Substitutions in a minibinder against lumazine synthase

The target is 6,7-dimethyl-8-ribityllumazine synthase.

Target sequence: MRIALVVARFYEDLAERLEAGARAVLAESGITDLETFDVPGAYELPMAAKLAAESGRYAAVVCLGAVIRGETSHYDYVCGEAARGIQTVQLETGVPCSFGVLTVDTLHQALARSGGDKRDSGRHAAEAVLALLAVKQRLATAG

Starting binder sequence: MKVYYDKKSKQLFLVSDEGKVLAVGDEIEEKDALKKANEIAAEANEIGLEEIRKKYIKNAIFYPDFNASKYTELEVV

A model of the two together, with the target as the first chain:
């Protein structure tokens, strides 16, 4: 099966950490057929996920990125639209689209959730699509 | 190189003469900030911010959204 990774790279170092976590989980499950699509920021993630999901070429989409709170309400709009948009895509298309986007107040929080361990949101996002694919497969075979 | 401290997030930022910013992810109490800043800045002055990021401070990233006016500049050696 082929899985799309859609990666927002505004915080390049954090994106690399999250991508590594997601790829590690997928490799542990025997999934190596991956295609990566880069976007500038989290706001672009829903549209990229929609394009990937509707293409019919991917079993799932893993969305990765980071948004760290600044001085303005920009943080709230970006985080809310990214979460809402990605959720909308997966519910409308039936293609699992996970939310591996750090929505945090500080860099410390971002690093704590991108360190490659159990708290890594990139790992969690890959685990989420695998779990949904397992549910989907079980329902398809339960007849 | 200049070093800044954010009291709210308890984080240090190292700024090179070229304007490249390395954010240290460890939370550092204000009372310890100058001492820690001197330690990190001394090493960064010798080997550069990229090497610090790669080798010596595993919880550090280059930070694209830095605004010096929000933080306190620390007087490092």
């Amino acid at each position: 099966m082929r899985i799309a990774l859609v990666v927002a790279r505004f915080y390049e170092d954090l994106a690399e950490r999250l991508e590594a976590g997601a790829r590690a989980v997928l490799a542990e499950s025997g999934i190596t057929d991956l295609e990566t699509f880069d976007v500038p920021g989290a706001y672009e993630l829903p549209m990229a996920a929609k394009l990937a999901a509707e293409s019919g070429r991917y079993a799932a989409v893993v969305c990765l990125g980071a948004v760290i709170r600044g001085e303005t309400s920009h943080y709230d709009y970006v985080c809310g639209e990214a979460a809402r948009g990605i959720q909308t895509v997966q519910l409308e298309t039936g293609v699992p689209c996970s939310f591996g986007v750090l929505t945090v107040d500080t860099l410390h929080q971002a690093l704590a959730r991108s360190g490659g361990d159990k708290r890594d949101s990139g790992r969690h996002a890959a685990e989420a699509v695998l779990a949904l694919l397992a549910v989907k497969q079980r329902l398809a075979t339960a007849g | 190189m200049k070093v800044y401290y954010d009291k709210k997030s308890k984080q240090l930022f190292l700024v090179s003469d070229e304007g490249k910013v390395l954010a240290v992810g460890d939370e550092i109490e204000e009372k310890d900030a100058l001492k820690k800043a001197n330690e990190i800045a001394a090493e960064a002055n010798e080997i550069g911010l990229e090497e610090i990021r790669k080798k010596y401070i595993k919880n550090a990233i280059f930070y694209p959204d830095f605004n010096a006016s929000k933080y306190t500049e620390l007087e490092v050696v």

All structures and binding outcomes here are computed predictions, and experiments might show otherwise.

We begin with Asn59→Phe/Ile61→Met. The binder's Asn59, in a loop, grazes target Arg17 and Leu111, while its Ile61, on the fourth strand, rests against target Asp13, Leu14 and Leu107. This mutant is predicted to bind better and becomes the working design. Met61 also reaches target Leu111, and binder Ile57 and Ala60 engage target Arg17, although binder Tyr63 leaves target Tyr11. Fuller coverage of the leucines may help, but neither substitution can take sole credit.

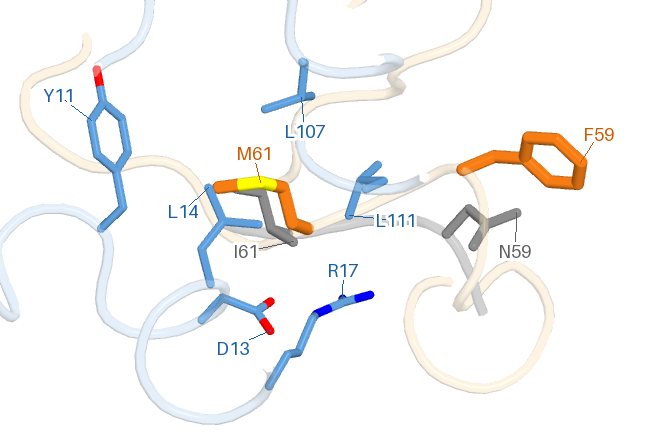
Ile61→Met/Asn59→Phe near target Leu14, Arg17, Leu107 and Leu111, with old side chains gray, new ones orange and target residues blue. These views use one predicted model apiece and draw its polar contacts as dashes; the text goes by what most predictions agree on, which may be fewer bonds.

Gly25→Thr/Pro64→Met changes two loop residues, a glycine with no lasting target contact and a proline lying against target Phe10 and Tyr11. The pair greatly weakens predicted binding. No reliable bound arrangement emerges, though glycine and proline both have unusual backbone preferences, so loop shape may suffer.

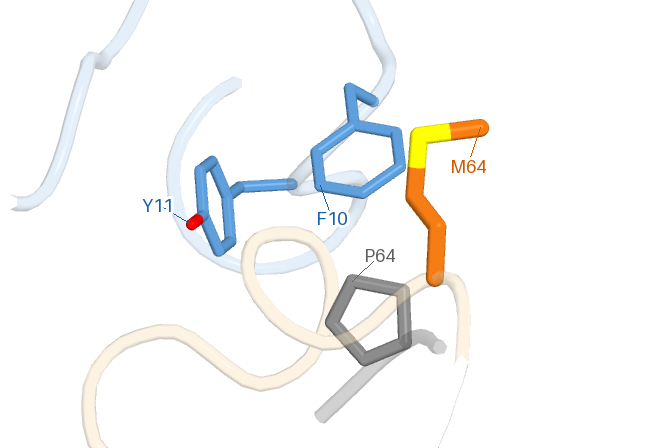
Pro64→Met, laid onto the earlier design's pose, beside target Phe10 and Tyr11.

In Ser9→Gly/Phe62→Tyr, the loop serine has no regular partner, and the strand phenylalanine makes a backbone hydrogen bond to target Asp13. With these substitutions the binder likely ranks above the working design, and both are kept. Tyr62 makes the same bond and Gly9 stays out of the interface, so the contacts do not explain the gain.

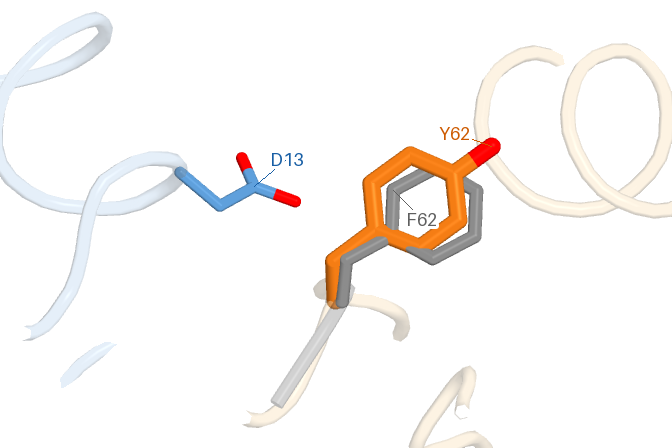
Phe62→Tyr beside target Asp13.

Next is Gln11→Lys/Lys58→Asn/Tyr63→Phe. The glutamine, on the second strand, touches target Leu107, the loop lysine brushes target Leu111, and the loop tyrosine now meets target Tyr11 and Leu107. Once these are made, the binder is expected to grip far more loosely. Its placement becomes uncertain, and I cannot separate the effect of moving a charge from that of losing a hydroxyl.

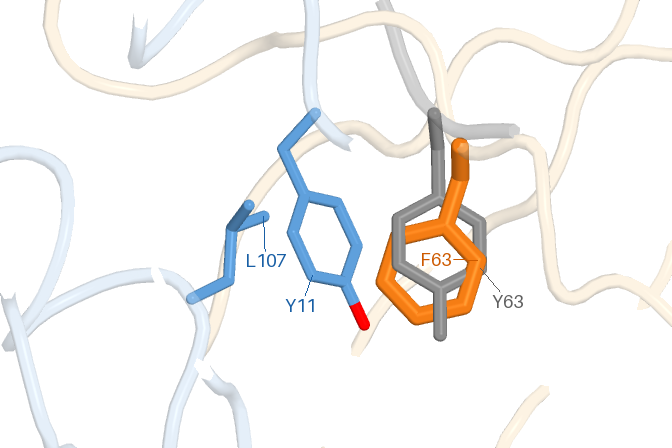
Tyr63→Phe beside target Tyr11 and Leu107.

Arg53→Tyr/Ile57→Val replaces an arginine on the second helix, salt-bridged to target Asp13 but near the like charge of target Arg17, and a loop isoleucine that leans on that same Arg17. Put simply, the modelled binder sticks much less tightly. Tyr53 hydrogen-bonds to both target residues, and Val57 keeps only a backbone bond to target Arg17. Neutral hydrogen bonds may be a poor exchange for the salt bridge.

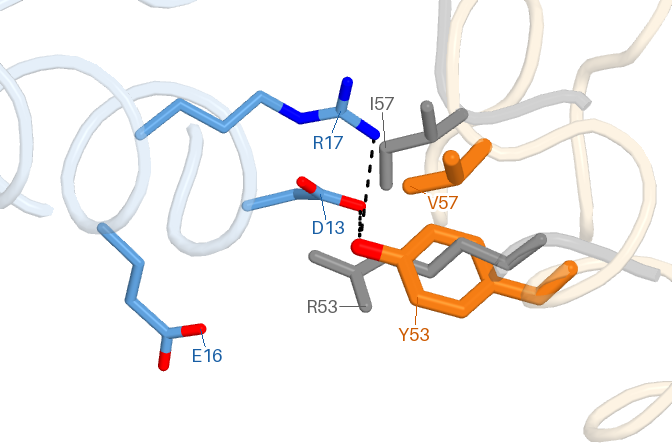
Arg53→Tyr/Ile57→Val with target Asp13, Glu16 and Arg17.

Arg53→Lys/Met61→Gly alters the same salt bridge, along with the methionine now nestled among target Tyr11, Asp13, Leu14, Leu107 and Leu111. The model expects binding to fall sharply. It finds no convincing complex. Lysine preserves the charge, so I suspect the emptied hydrophobic site, though lysine's shorter reach could also matter.

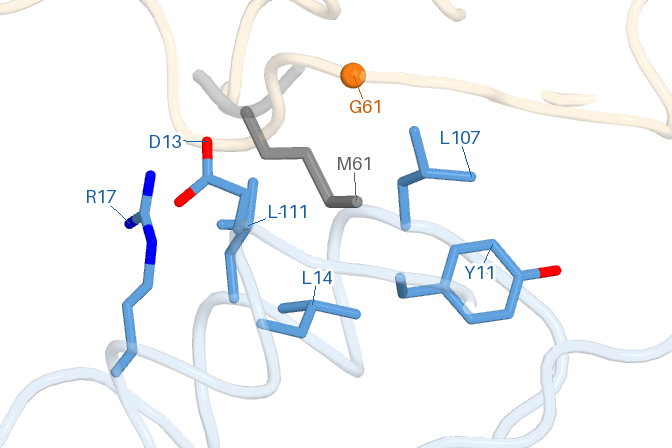
Met61→Gly, laid onto the earlier design's pose, among target Asp13, Leu14, Leu107 and Leu111.

Lys58→Tyr/Pro64→Leu swaps the lysine skimming target Leu111 and the proline on target Phe10 and Tyr11. This mutant is predicted to bind far worse. It has no dependable pose to inspect, but hydrophobicity alone may not replace proline's rigid ring.

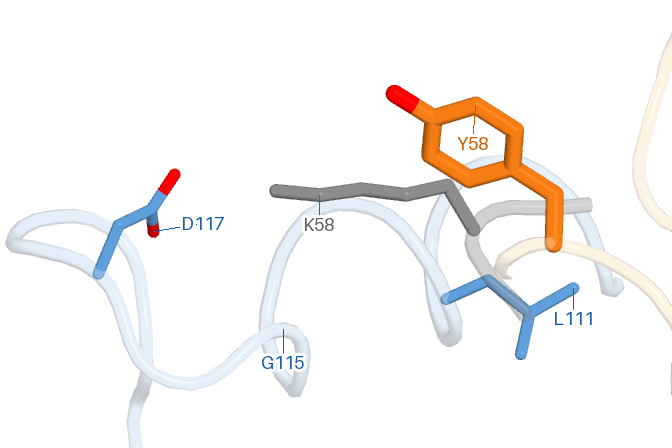
Lys58→Tyr, laid onto the earlier design's pose, near target Leu111, Gly115 and Asp117.

In Ala23→Gln/Asp26→Glu, the alanine on the third strand sits against target Leu107, and the loop aspartate hydrogen-bonds to target His108. Lengthening both severely weakens computed binding. The binder cannot be placed with confidence; glutamine may crowd the leucine, or glutamate may overshoot the histidine.

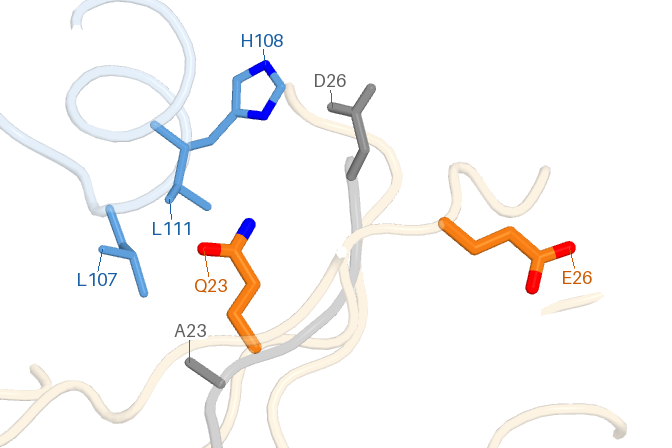
Ala23→Gln/Asp26→Glu with target Leu107, His108 and Leu111.

Tyr63→Trp/Pro64→Gln changes loop neighbors, the tyrosine touching target Tyr11 and Leu107 and the proline touching target Phe10 and Tyr11. With this pair the binder likely ranks below the working design. Trp63 additionally reaches target Ile68 and Glu71, but Gln64 only skims the two aromatic rings, and binder Gln11 loses target Leu107. The looser fit at position 64 may outweigh tryptophan's wider reach.

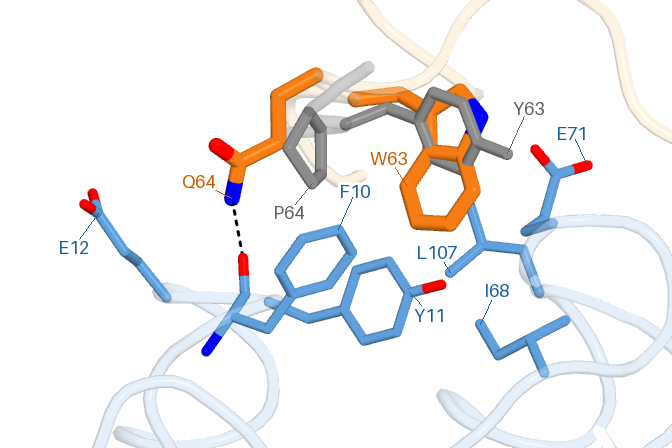
Tyr63→Trp/Pro64→Gln with target Phe10, Tyr11, Ile68, Glu71 and Leu107.

Gly9→Ala/Met61→Ile/Tyr62→Phe alters a glycine outside the interface and restores two starting residues, where methionine covers the target's leucines and tyrosine's backbone bonds to target Asp13. The binder is then expected to grip more loosely. Ile61 misses target Tyr11 and Leu111. Hydrogen bonds from binder Asp26 to target His108 and binder Ala60 to target Arg17 disappear, and a new backbone bond from binder Gly25 to that histidine apparently does not compensate.

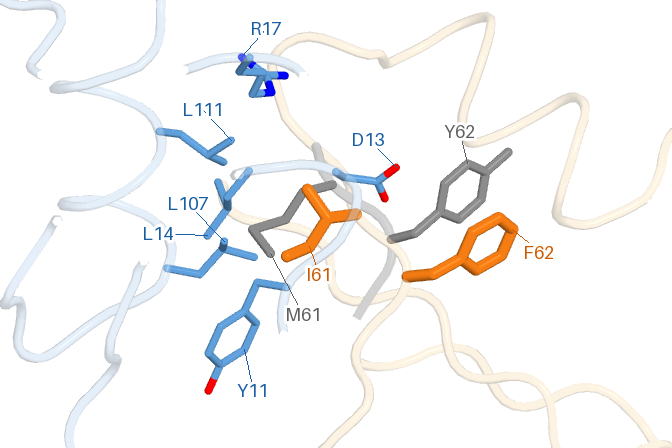
Met61→Ile/Tyr62→Phe with target Tyr11, Asp13, Leu14, Leu107 and Leu111.

Lys58→Tyr/Asp65→Phe puts aromatics in place of the lysine at the edge of target Leu111 and the loop aspartate against target Phe10. In short, the modelled binder sticks far less tightly. No clear docking remains, so contacts offer no explanation, although both mutants carrying Tyr58 fare badly.

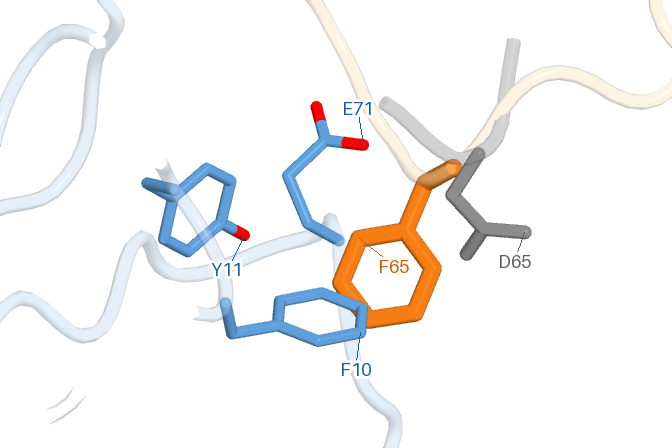
Asp65→Phe near target Phe10, Tyr11 and Glu71.

Met61→Tyr/Pro64→Met enlarges the residues facing the target's leucine patch and its Phe10 and Tyr11. Here the model expects binding to drop steeply. The complex is poorly defined. Tyrosine may be too bulky for the patch, but Met64 appeared in an earlier large loss and could be responsible.

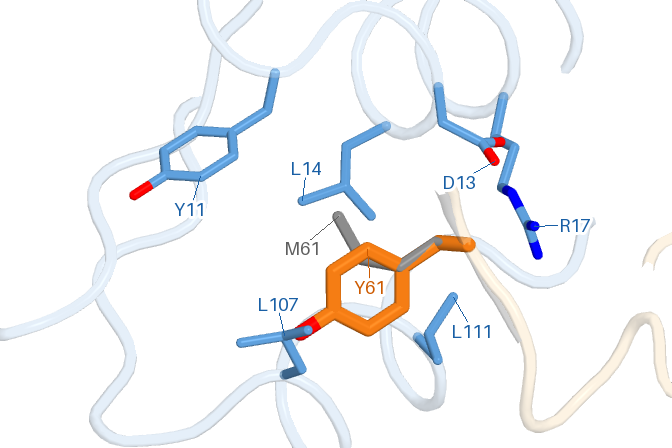
Met61→Tyr, laid onto the earlier design's pose, among target Leu14, Leu107 and Leu111.

Arg53→Gln/Pro64→Tyr replaces the charged partner of target Asp13 and the proline on the target's aromatic pair. The mutant binds far worse in the prediction. Without a trustworthy pose, I can only infer that lost charge, altered loop shape or both are to blame.

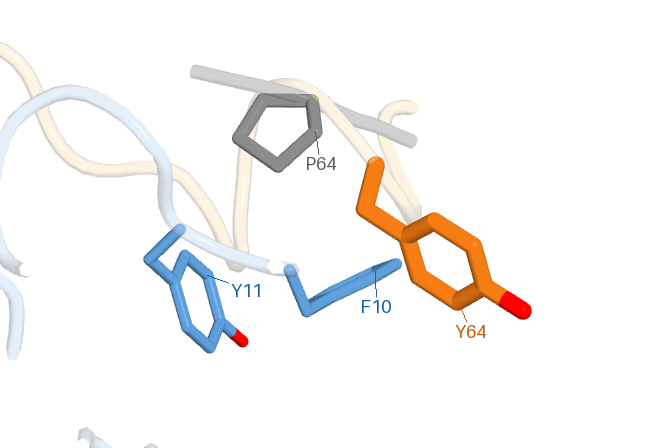
Pro64→Tyr, laid onto the earlier design's pose, beside target Phe10 and Tyr11.

In Ile57→Gln/Lys70→Ile, the isoleucine lies along target Arg17 and bonds to it through the backbone, while the loop lysine touches target Glu71. These substitutions greatly weaken predicted binding. Gln57 keeps only the backbone bond, Ile70 meets the glutamate without a complementary charge, and binder Asp26 loses its bond to target His108. Those losses seem to outweigh new contacts from binder Lys8 and Asn67 to target Thr106 and Glu71, respectively.

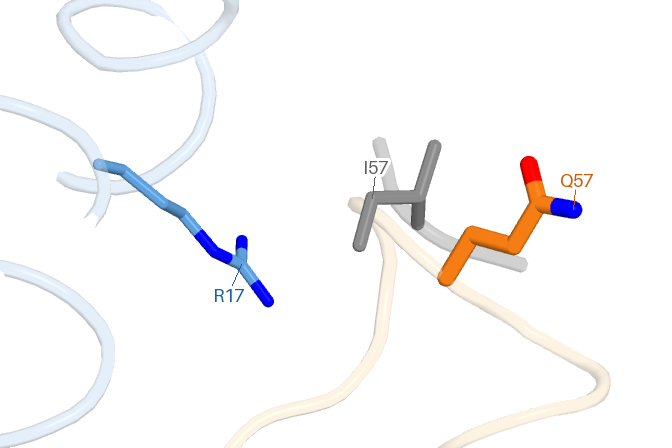
Ile57→Gln beside target Arg17.

Ala60→Glu/Met61→Glu/Tyr63→Lys replaces the strand alanine whose backbone bonds to target Arg17, the methionine on the leucine patch, and the tyrosine on target Tyr11 and Leu107. The binder likely ranks far below the working design. It settles into no credible pose, plausibly because burying charges against nonpolar surface is costly and the glutamates would lie near target Asp13.

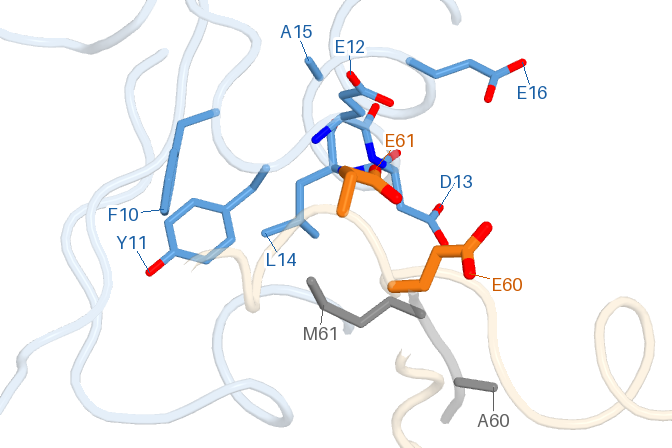
Met61→Glu/Ala60→Glu, laid onto the earlier design's pose, near target Glu12, Asp13, Leu14 and Glu16.

Gln11→Asn/Phe59→Ser shortens the glutamine on target Leu107 and the phenylalanine that only grazes target Leu111. The binder is expected to grip more tightly, and this becomes the working design. Both new residues touch their leucines lightly, and binder Asp26 now also nestles against target His108. Smaller side chains may let the surfaces settle together, though the contacts are thin evidence.

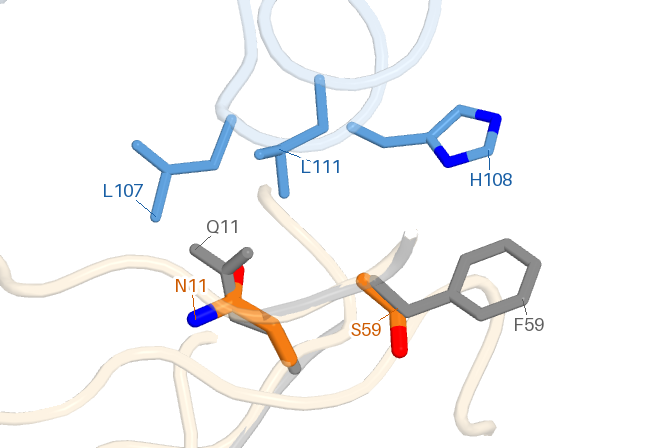
Gln11→Asn/Phe59→Ser with target Leu107, His108 and Leu111.

In Ser16→Asn/Met61→Ile/Lys70→Arg, the second-strand serine and, by now, the loop lysine have no stable partners, while the methionine touches target Asp13, Leu14, Leu107 and Leu111. Put simply, the modelled binder sticks more tightly, and all three are kept. Arg70 lies against target Gly70 and Glu71, Ile61 gives up target Leu111, and Asn16 stays clear. Binder Tyr63 shifts from target Leu107 to target Tyr11 and Ile68, binder Asn11 closes on that leucine, and binder Ile57 retains only its backbone bond to target Arg17. Since Ile61 also appeared in a weaker mutant, the added contact with the target's loop is a likelier explanation, though it is not isolated.

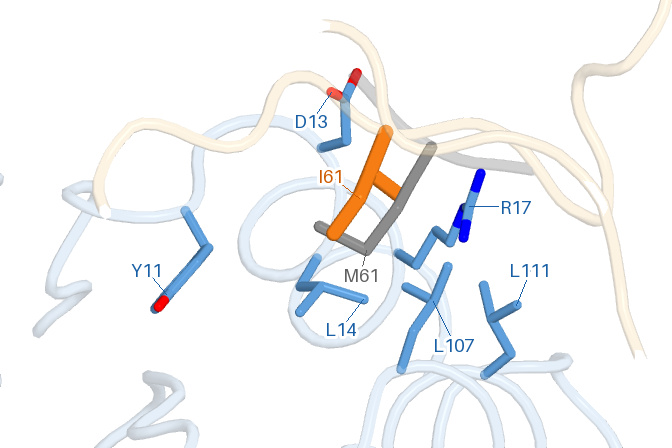
Met61→Ile among target Asp13, Leu14, Leu107 and Leu111.

This mutant is the best design overall, with a confidently modelled interface and far better predicted binding than the start.

Final binder sequence: MKVYYDKKGKNLFLVNDEGKVLAVGDEIEEKDALKKANEIAAEANEIGLEEIRKKYIKSAIYYPDFNASRYTELEVV

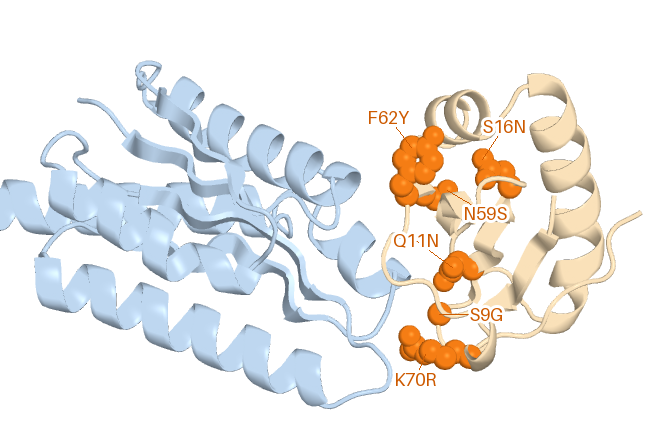
The whole final complex, with the target pale blue, the binder pale orange and side chains that differ from the start as orange spheres.

The predictions favor a medium-sized hydrophobic residue, isoleucine or methionine, at binder position 61 against target Leu14 and Leu107. Around it, the backbones of binder residues 57 and 60 bond to target Arg17, and that of residue 62 to target Asp13, which also pairs with binder Arg53. They favor binder Tyr63, Pro64 and Asp65 over target Phe10 and Tyr11, a short acidic binder Asp26 at target His108, and binder Asn67 and Arg70 beside target Glu71. Small polar residues suffice at binder positions 11 and 59.

The predictions argue against replacing binder Pro64, Arg53, Ile57, Lys58 or Tyr63, against glycine, tyrosine or glutamate at position 61, and against lengthening positions 23 and 26 together. Every mutant combines substitutions, so each of these preferences is an inference from changes made together.